A binder to the Hedgehog/Intein (Hint) domain-containing protein from Rhodobacterales faced a problem of mixed chemistry. The site, formed largely from loops and short helices, placed aromatic and aliphatic side chains among charged groups and exposed backbone. Covering the nonpolar parts could release ordered water, but any polar group buried along with them would need a new partner.

The target sequence was: MHPAGRNIVATGLVPGAIVLTLDGEMPVEFLGPGDRVISRDAGMVELRRVSVAPVRCEMIEICGGALGHTRPERNVILPADQKLLLRDWRAQALYGKPQALATLRDLVDGEFVRHVGHRDTRLISLGFDGNHILYVDGLELAFERPEQLRKAA

The starting design, a helical minibinder of 94 residues, was: DEERERLVDNLRRALPLIARLSEAIRERIRSRLEPAPQNDEEERLVARVIALLDAGEDGEGGERVLREIVDDPSMRPYVASIANVVARLARALQ

Here is the predicted structure of the unmutated complex.
């Protein structure tokens, strides 16, 4: 199904995605350097960089609740290479581990987590001094430094 | 009870996938699910998923189990994720 040869990984958020911050839930497009964001792994972390880029990439829609216990809280669309943390029964069931960092493409089921095609979209990338797991629309999404993403790809 | 029927419809979409599984694949899925719970709530959840897996090859049995899941208030938040995990395991373990 996948043509070989793509070395570029597209991750990040579309405008309208709701990020949990120290000041409450905020649309990602309202965030800027210096803002205090809540991470699962390190508590409050300071946002260092915000990058906005037009990209063409495979997008995946997640129906509300498809990833457990009302998560996401509403339908969301994310690039297929975005990673998210599973830390409930699904991590062991799907990956044989008590927690697993899953690539969204690997969670597609055709009904509740679906490919919606390659799209021209605007992706917002959040940069920190390290790798962090953030809360976005009820999901726990990984934001990783580029050199580590290349190694993981 | 429109919410109830919507939840049933969501879970019903997994039944055709379950019905096409061989017994060997069913057993592999079951072996992934049995050690998966991390607490008592998840033990009850996974038991219901296994019941659905075991009943799903019999269309009437599968329909009955999915309605029992939806009628259990403690399971309703997990309906879509149950369908997702079953579908993913069915595809990955074939």
């Amino acid at each position: 199904m996948h043509p070989a040869g793509r070395n570029i990984v597209a991750t990040g958020l579309v405008p309208g995605a709701i990020v949990l911050t120290l000041d409450g839930e905020m649309p990602v497009e309202f965030l800027g350097p210096g803002d205090r964001v809540i991470s699962r792994d390190a508590g409050m972390v300071e946002l260092r960089r915000v990058s906005v880029a037009p990209v063409r990439c495979e997008m995946i829609e997640i129906c509300g609740g498809a990833l457990g216990h009302t998560r996401p809280e509403r339908n969301v669309i994310l690039p297929a290479d975005q990673k998210l943390l599973l830390r409930d029964w699904r991590a062991q069931a799907l990956y044989g581990k008590p927690q697993a960092l899953a690539t969204l493409r690997d969670l597609v089921d055709g009904e509740f987590v679906r490919h919606v095609g390659h799209r021209d979209t605007r992706l917002i990338s959040l940069g920190f001094d390290g790798n962090h797991i953030l809360y976005v629309d009820g999901l726990e999404l990984a934001f990783e430094r580029p050199e580590q993403l290349r190694k993981a790809a | 009870d429109e919410e109830r029927e919507r939840l049933v419809d969501n879970l019903r979409r997994a039944l055709p996938l379950i019905a096409r599984l061989s017994e060997a694949i069913r057993e592999r899925i079951r072996s992934r699910l049995e050690p998966a719970p991390q607490n008592d709530e998840e033990e009850r959840l996974v038991a219901r998923v296994i019941a659905l897996l075991d009943a799903g090859e019999d269309g009437e049995g599968g329909e009955r189990v999915l309605r029992e899941i939806v009628d259990d208030p403690s399971m309703r938040p997990y309906v879509a994720s149950i369908a997702n995990v079953v579908a993913r395991l069915a595809r990955a373990l074939q």

All structures were computed, and every statement about binding was a prediction drawn from the modeled interface, with nothing measured. At each step, one substitution was made in the current lead, initially the starting design, and the variant was compared with that lead.

## Step 1: position 80

The first substitution, A to E at position 80, was expected to reduce affinity greatly. The alanine, in the binder's fifth helix, had rested against the target's A66 and F112, and the variant could not be placed reliably. A long, charged side chain probably fitted poorly where a methyl group had met nonpolar neighbors.

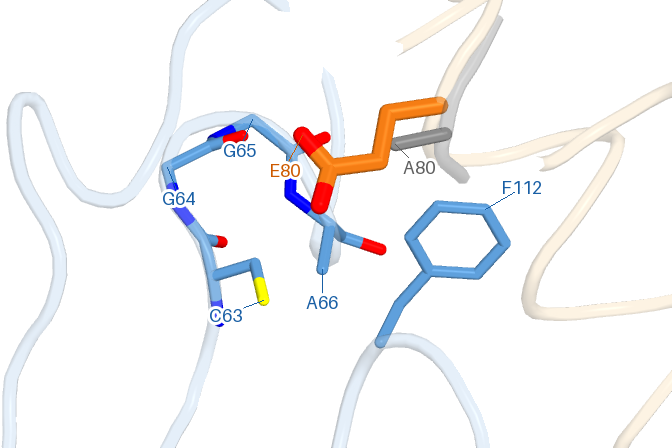
A to E at position 80, laid onto the earlier pose near target residues A66 and F112, with the old side chain gray, the new one orange and the target's residues blue. These views use one predicted model apiece and draw its polar contacts as dashes; the description keeps to bonds found in a majority of the models.

## Step 2: position 78

Changing Y to I at position 78 was predicted to bring a large loss of affinity. The tyrosine, also in the fifth helix, had lain against the target's H69 and hydrogen-bonded to it. Isoleucine offered neither a ring nor a hydroxyl, which may explain why no dependable binding geometry emerged.

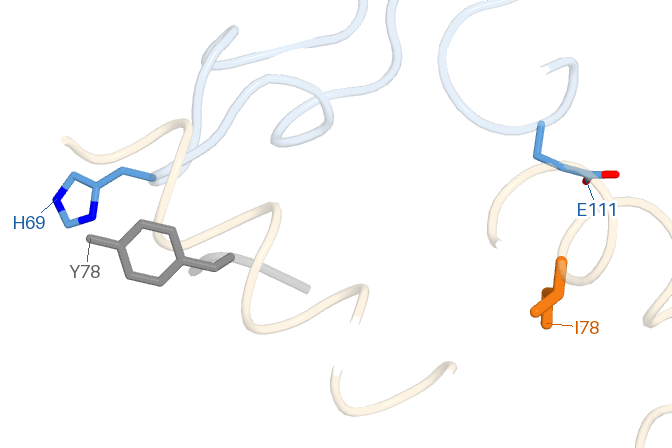
Y to I at position 78, overlaid on the earlier pose with target residues H69 and E111.

## Step 3: position 81

With S to I at position 81, affinity was expected to fall sharply. The serine, on the same helix, had only grazed the target's G65 to G68 loop, W89 and R90. The variant's placement was uncertain, but so many near neighbors suggested a confined space with little room for isoleucine.

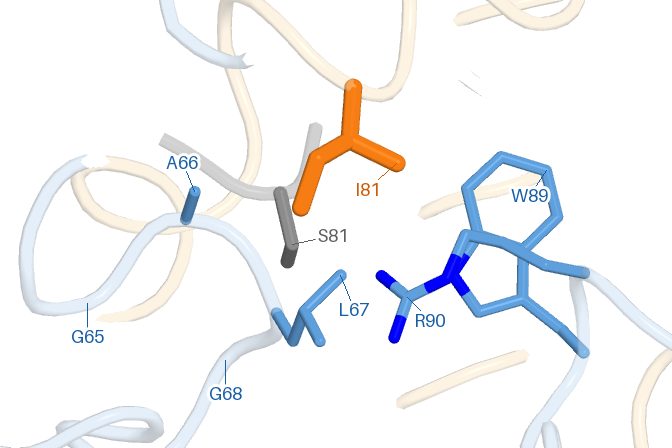
S to I at position 81, with target residues G65 to G68, W89 and R90.

## Step 4: position 80

A to D at position 80 was expected to reduce affinity severely. No trustworthy arrangement replaced the alanine's fit against the target's A66 and F112. Aspartate is shorter than glutamate, so shortening the acid was no remedy. The carboxylate itself, or any bulk beyond alanine, may have been the obstacle.

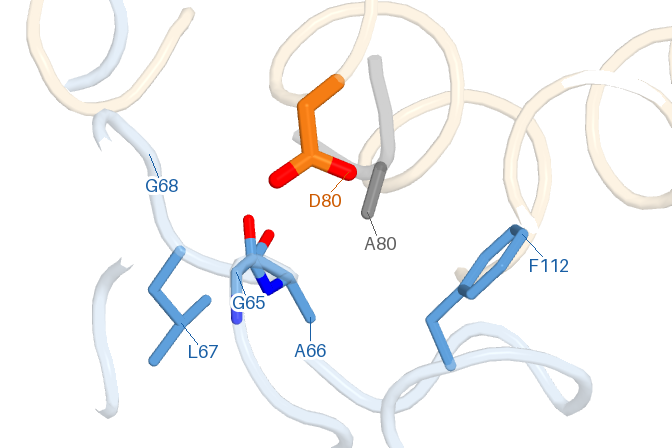
A to D at position 80, superimposed on the earlier pose beside target residues G65 to G68 and F112.

## Step 5: position 42

Substituting E to W at position 42 was expected to reduce affinity markedly. This glutamate, in the binder's third helix, had touched the target's W89 and hydrogen-bonded to its backbone, despite lying near the like-charged D88. Tryptophan removed that repulsion but also the carboxylate, whose hydrogen bond may have mattered more. The variant's position on the target remained unresolved.

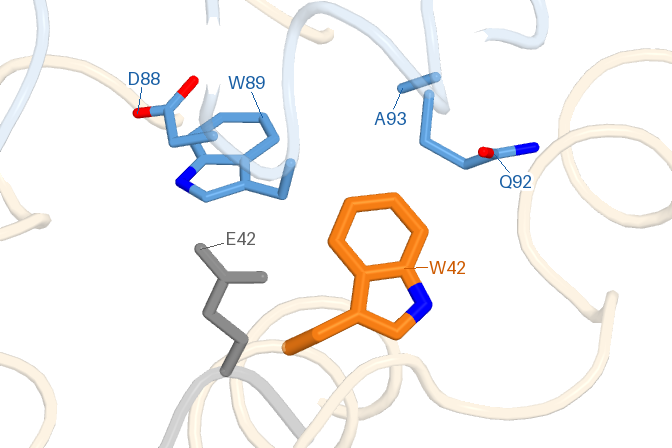
E to W at position 42, with target residues D88, W89, Q92 and A93.

## Step 6: position 81

S to T at position 81 was expected to reduce affinity, though less than isoleucine had. Threonine kept the hydroxyl and added only a methyl group, yet the complex could not be modeled with confidence. Both results were consistent with crowding by the target's G65 to G68 loop, although both replacements were also β-branched, a shape that helices accommodate poorly.

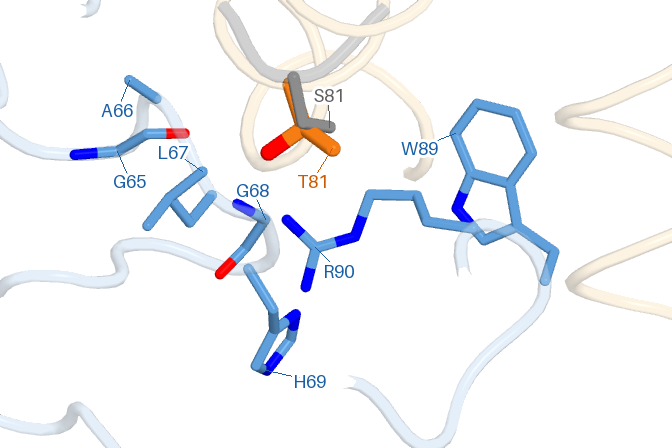
S to T at position 81, placed on the earlier pose among target residues G65 to H69, W89 and R90.

## Step 7: position 36

For A to L at position 36, the prediction was reduced affinity. From a binder loop, the alanine had nestled against the target's W89, Q92 and A93. The variant had no well-defined bound position, and leucine was probably too large for a niche that a methyl group already filled.

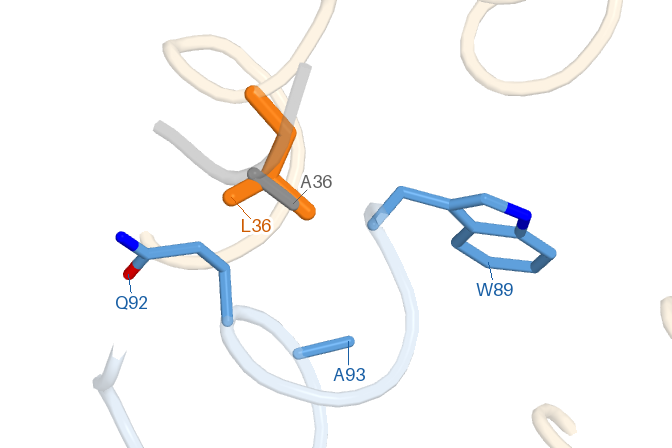
A to L at position 36, with target residues W89, Q92 and A93.

## Step 8: position 89

Trimming L to A at position 89 was expected to weaken binding. The leucine, late in the fifth helix, had made a hydrophobic contact with the target's L94. Alanine presumably could not reach as far, though the variant's geometry was too uncertain to confirm this.

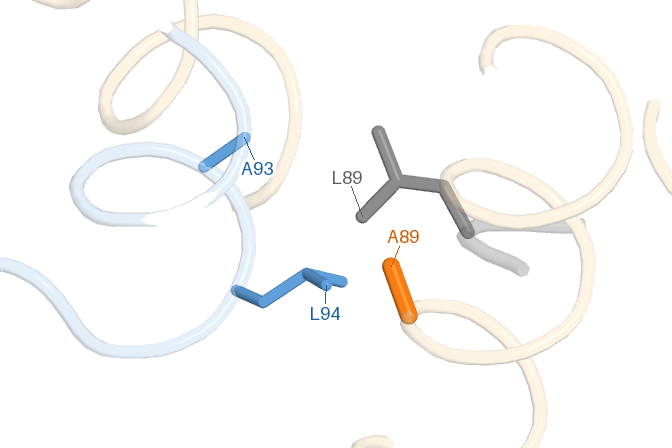
L to A at position 89, with target residues A93 and L94.

## Step 9: position 84

N to H at position 84 was expected to enhance affinity greatly, and the variant became the current lead. The asparagine, midway along the fifth helix, had touched the target's D109 and hydrogen-bonded to both D109 and the backbone of L107. Histidine gave up the backbone bond but kept the interaction with D109, while fitting against the target's A66, L67, L107 and V113. Its flat, polar ring appeared to suit a hydrophobic pocket with an acidic rim.

Elsewhere, the binder's R13, A80 and I82 gained contacts with the target's F112, G65 and W89, respectively. The binder's R32 lost its bond to the target's L94 backbone, and Y78 parted from the target's H69, so that pairing was apparently dispensable in this design.

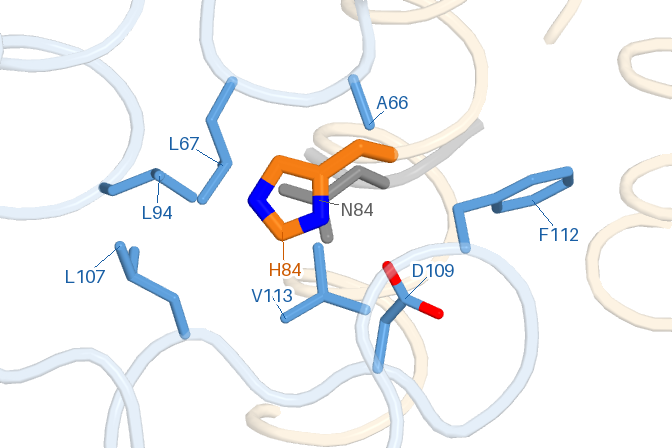
N to H at position 84, with target residues A66, L67, L107, D109 and V113.

## Step 10: position 82

The exchange of I to L at position 82 was expected to reduce affinity. Either isomer touched the target's W89 from the fifth helix. With leucine, however, the binder's H84 lost contact with the target's A66, while the binder's L17 reached the target's E111. The altered branching may have shifted the helix, but the contacts gave no clear explanation.

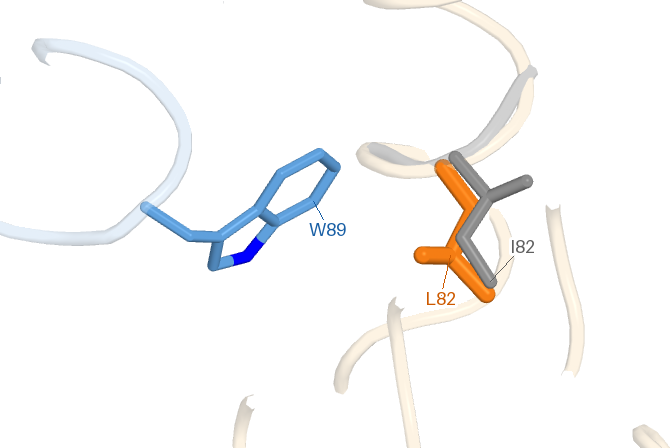
I to L at position 82, beside target residue W89.

## Step 11: position 88

A steep drop in affinity was predicted for R to H at position 88. The arginine, on the fifth helix, had lain along the target's L94 and L107 and hydrogen-bonded to the backbone of D106. Histidine retained the leucine contacts but lost the bond, probably for lack of reach.

The binder's I82, H84 and R91 also lost interactions with the target's W89, L67 and V108, respectively. New contacts from its P77, Y78 and S81 to the target's T70, H69 and G65 did not compensate.

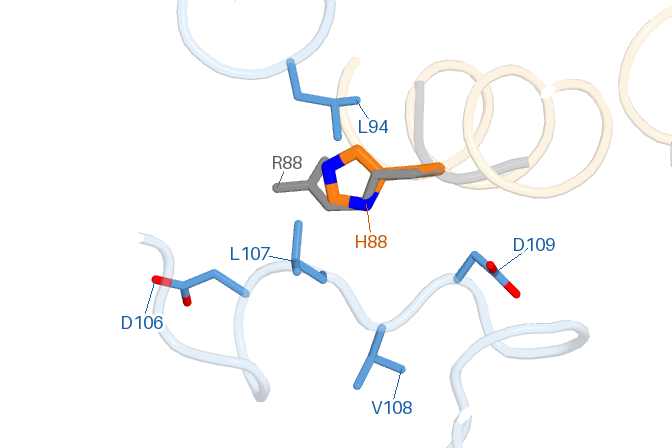
R to H at position 88, with target residues L94, D106 and L107.

## Step 12: position 42

E to V at position 42 was expected to reduce affinity substantially. Valine made no lasting contact with the target, forfeiting the glutamate's contact and backbone hydrogen bond with W89. The binder's A36 and V46 lost touch with the target's Q92 and W89, respectively, and its R91 lost a bond to the target's V108, although its S81 gained one to the target's A66. Relief from the target's D88 charge again seemed to be outweighed.

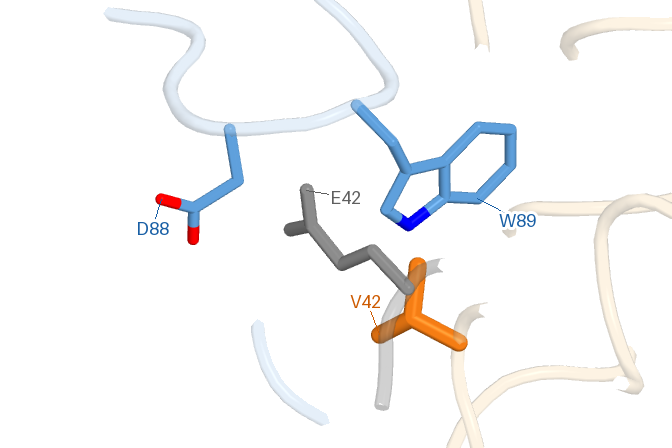
E to V at position 42, with target residues D88 and W89.

## Step 13: position 10

Changing N to L at position 10 was expected to enhance affinity, and this variant, which retained H84, became the current lead. Both side chains touched the target's F112 from the binder's first helix, but leucine presumably offered the aromatic ring a better partner than a polar amide. The binder's A14 also came against F112, and its R13 gained a hydrogen bond to the target's E111 backbone, while its I82 lost contact with the target's W89.

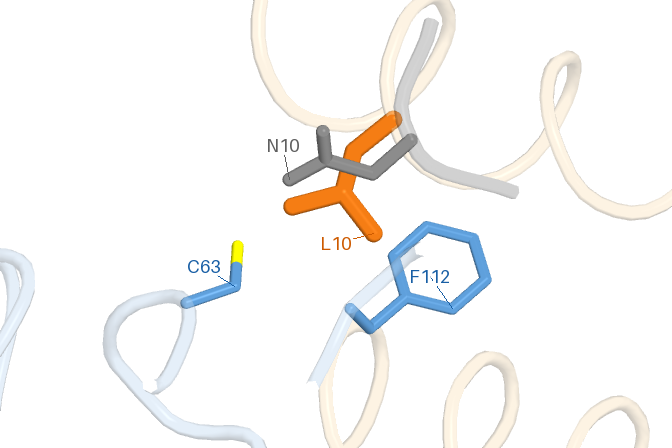
N to L at position 10, with target residues C63 and F112.

## Step 14: position 83

With A to K at position 83, affinity was expected to decline steeply. The alanine had met the target's F112 from the fifth helix, and the variant found no convincing placement. Lysine might have paired with the target's nearby E111, but its length and charge probably disrupted the close fit around the ring.

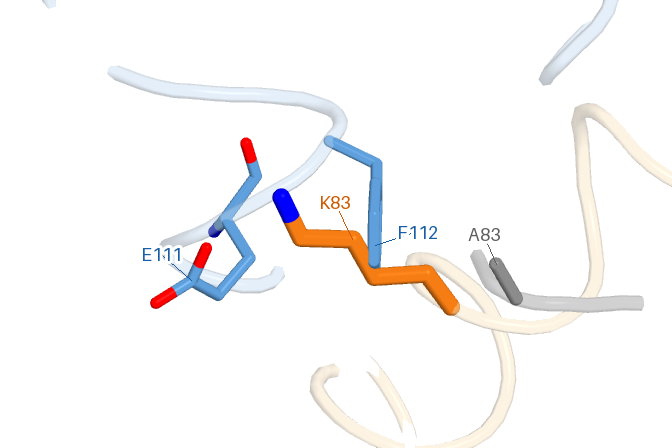
A to K at position 83, laid over the earlier pose with target residues E111 and F112.

## Step 15: position 14

A to N at position 14 was expected to reduce affinity greatly. This alanine in the first helix had also adjoined the target's F112, and the variant's binding geometry could not be established. A larger, polar amide was likely unsuited to that surface, in keeping with the result at position 10.

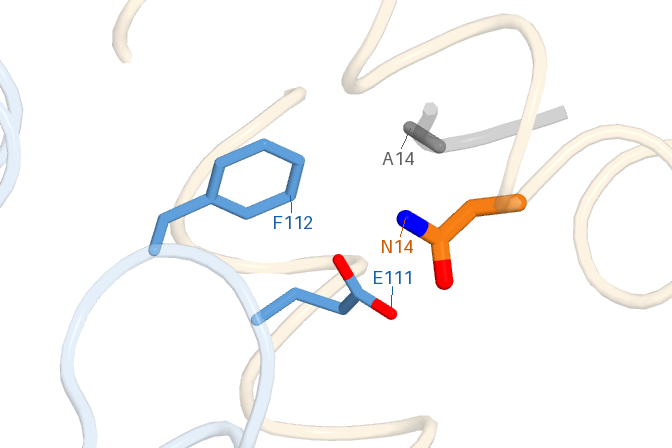
A to N at position 14, set on the earlier pose near target residues E111 and F112.

## Step 16: position 38

Q to F at position 38 was predicted to weaken binding considerably. From its loop, the glutamine had touched the target's D88 and hydrogen-bonded to the backbone of D88 and P98. Phenylalanine instead leaned against the target's W89 and Q92, and the binder's A36 lost contact with the target's A93. Although the binder's P77, I82 and V85 also gained contacts, the added packing apparently could not replace the backbone bonds.

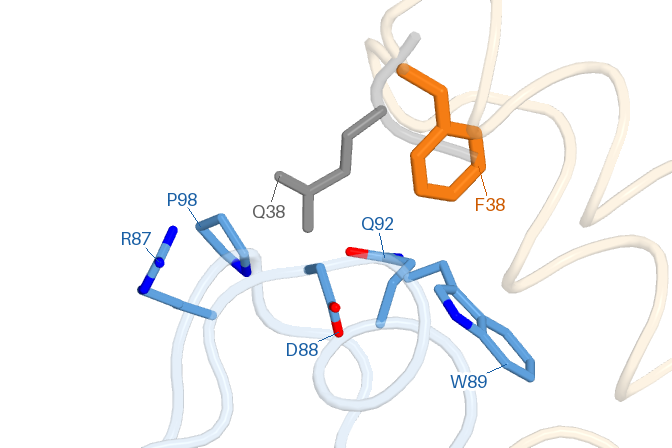
Q to F at position 38, with target residues D88, W89, Q92 and P98.

## Step 17: position 3

E to T at position 3 was expected to leave affinity essentially unchanged, and it was not carried forward. The glutamate, at the start of the first helix, had been near the target's like-charged E73, whereas threonine made no persistent contact. Any repulsion there was probably weak and screened by water.

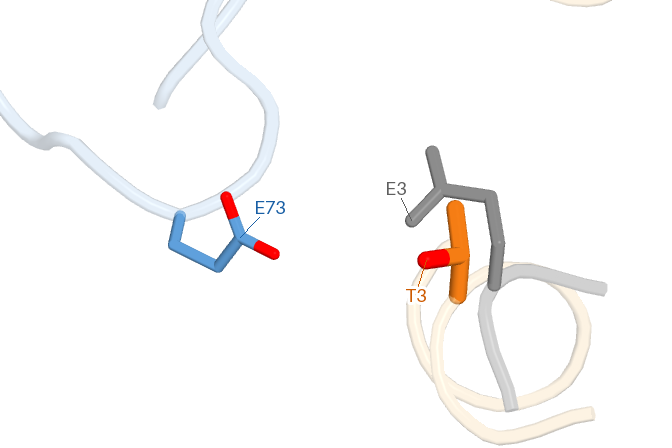
E to T at position 3, near target residue E73.

## Step 18: position 42

Made in the lead carrying L10 and H84, E to W at position 42 was expected to reduce affinity sharply. Tryptophan touched the target's W89 but lost the glutamate's bond to that backbone and its contact with the target's D88. The binder's A36 came away from the target's W89 and A93, and its Q38 lost a bond to the D88 backbone. As with valine, removing the carboxylate appeared to loosen the neighboring loop's hold.

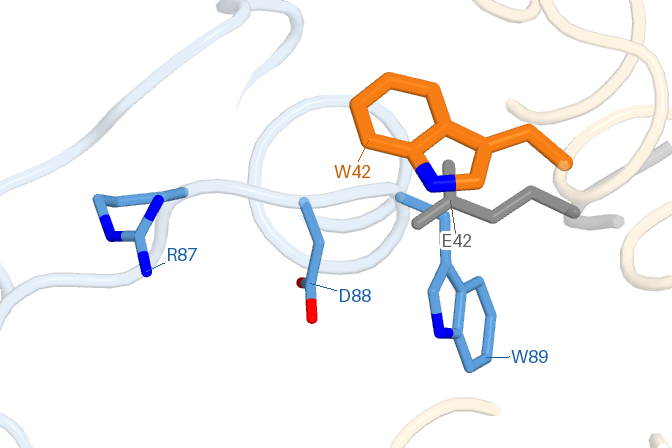
E to W at position 42, with target residues R87, D88 and W89.

## The final design and the preferences of the site

The best design was the lead from step 13, which combined N to H at position 84 with N to L at position 10. Its interface was modeled with confidence, and its expected affinity was far higher than that of the starting design.

Its sequence was: DEERERLVDLLRRALPLIARLSEAIRERIRSRLEPAPQNDEEERLVARVIALLDAGEDGEGGERVLREIVDDPSMRPYVASIAHVVARLARALQ

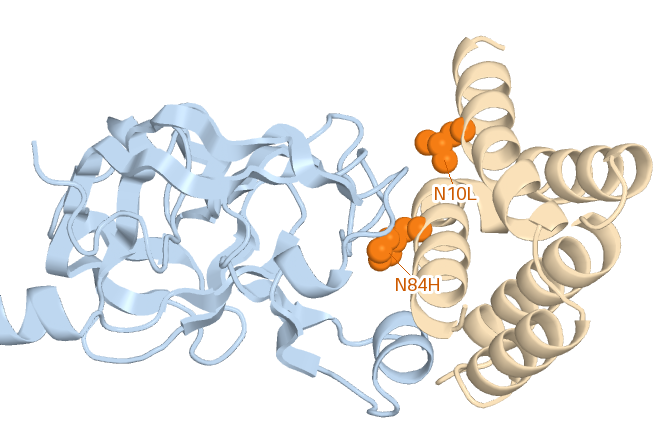
The whole final complex, with the target pale blue, the binder pale orange and the side chains that differ from the start as orange spheres.

The predictions favored an interface centered on the binder's fifth helix. Position 84 was best served by histidine, which met the target's A66, L67, L107 and V113 while bonding to D109. Position 88 favored arginine, long enough to cross the target's L94 and L107 and, in the final model, to form a backbone bond and a salt bridge with D106. Leucine at position 89 added cover for L94.

Around the target's F112, the predictions favored nonpolar side chains: leucine at position 10 and alanine at 14 and 83, with the binder's R13 pairing with the target's E111. Around the target's W89, they favored alanine at position 36 and isoleucine at 82, together with glutamine at 38 and glutamate at 42 to bond with the target's backbone. Alanine at 80 and serine at 81 suited the close approach to the target's G65 loop.

The changes to avoid were added bulk or charge at these tight positions, and hydrophobic replacements for side chains that bonded to the backbone around the target's W89. A nearby like charge was not in itself a reason for substitution, since removing one brought no predicted gain at position 3 and accompanied large predicted losses at position 42.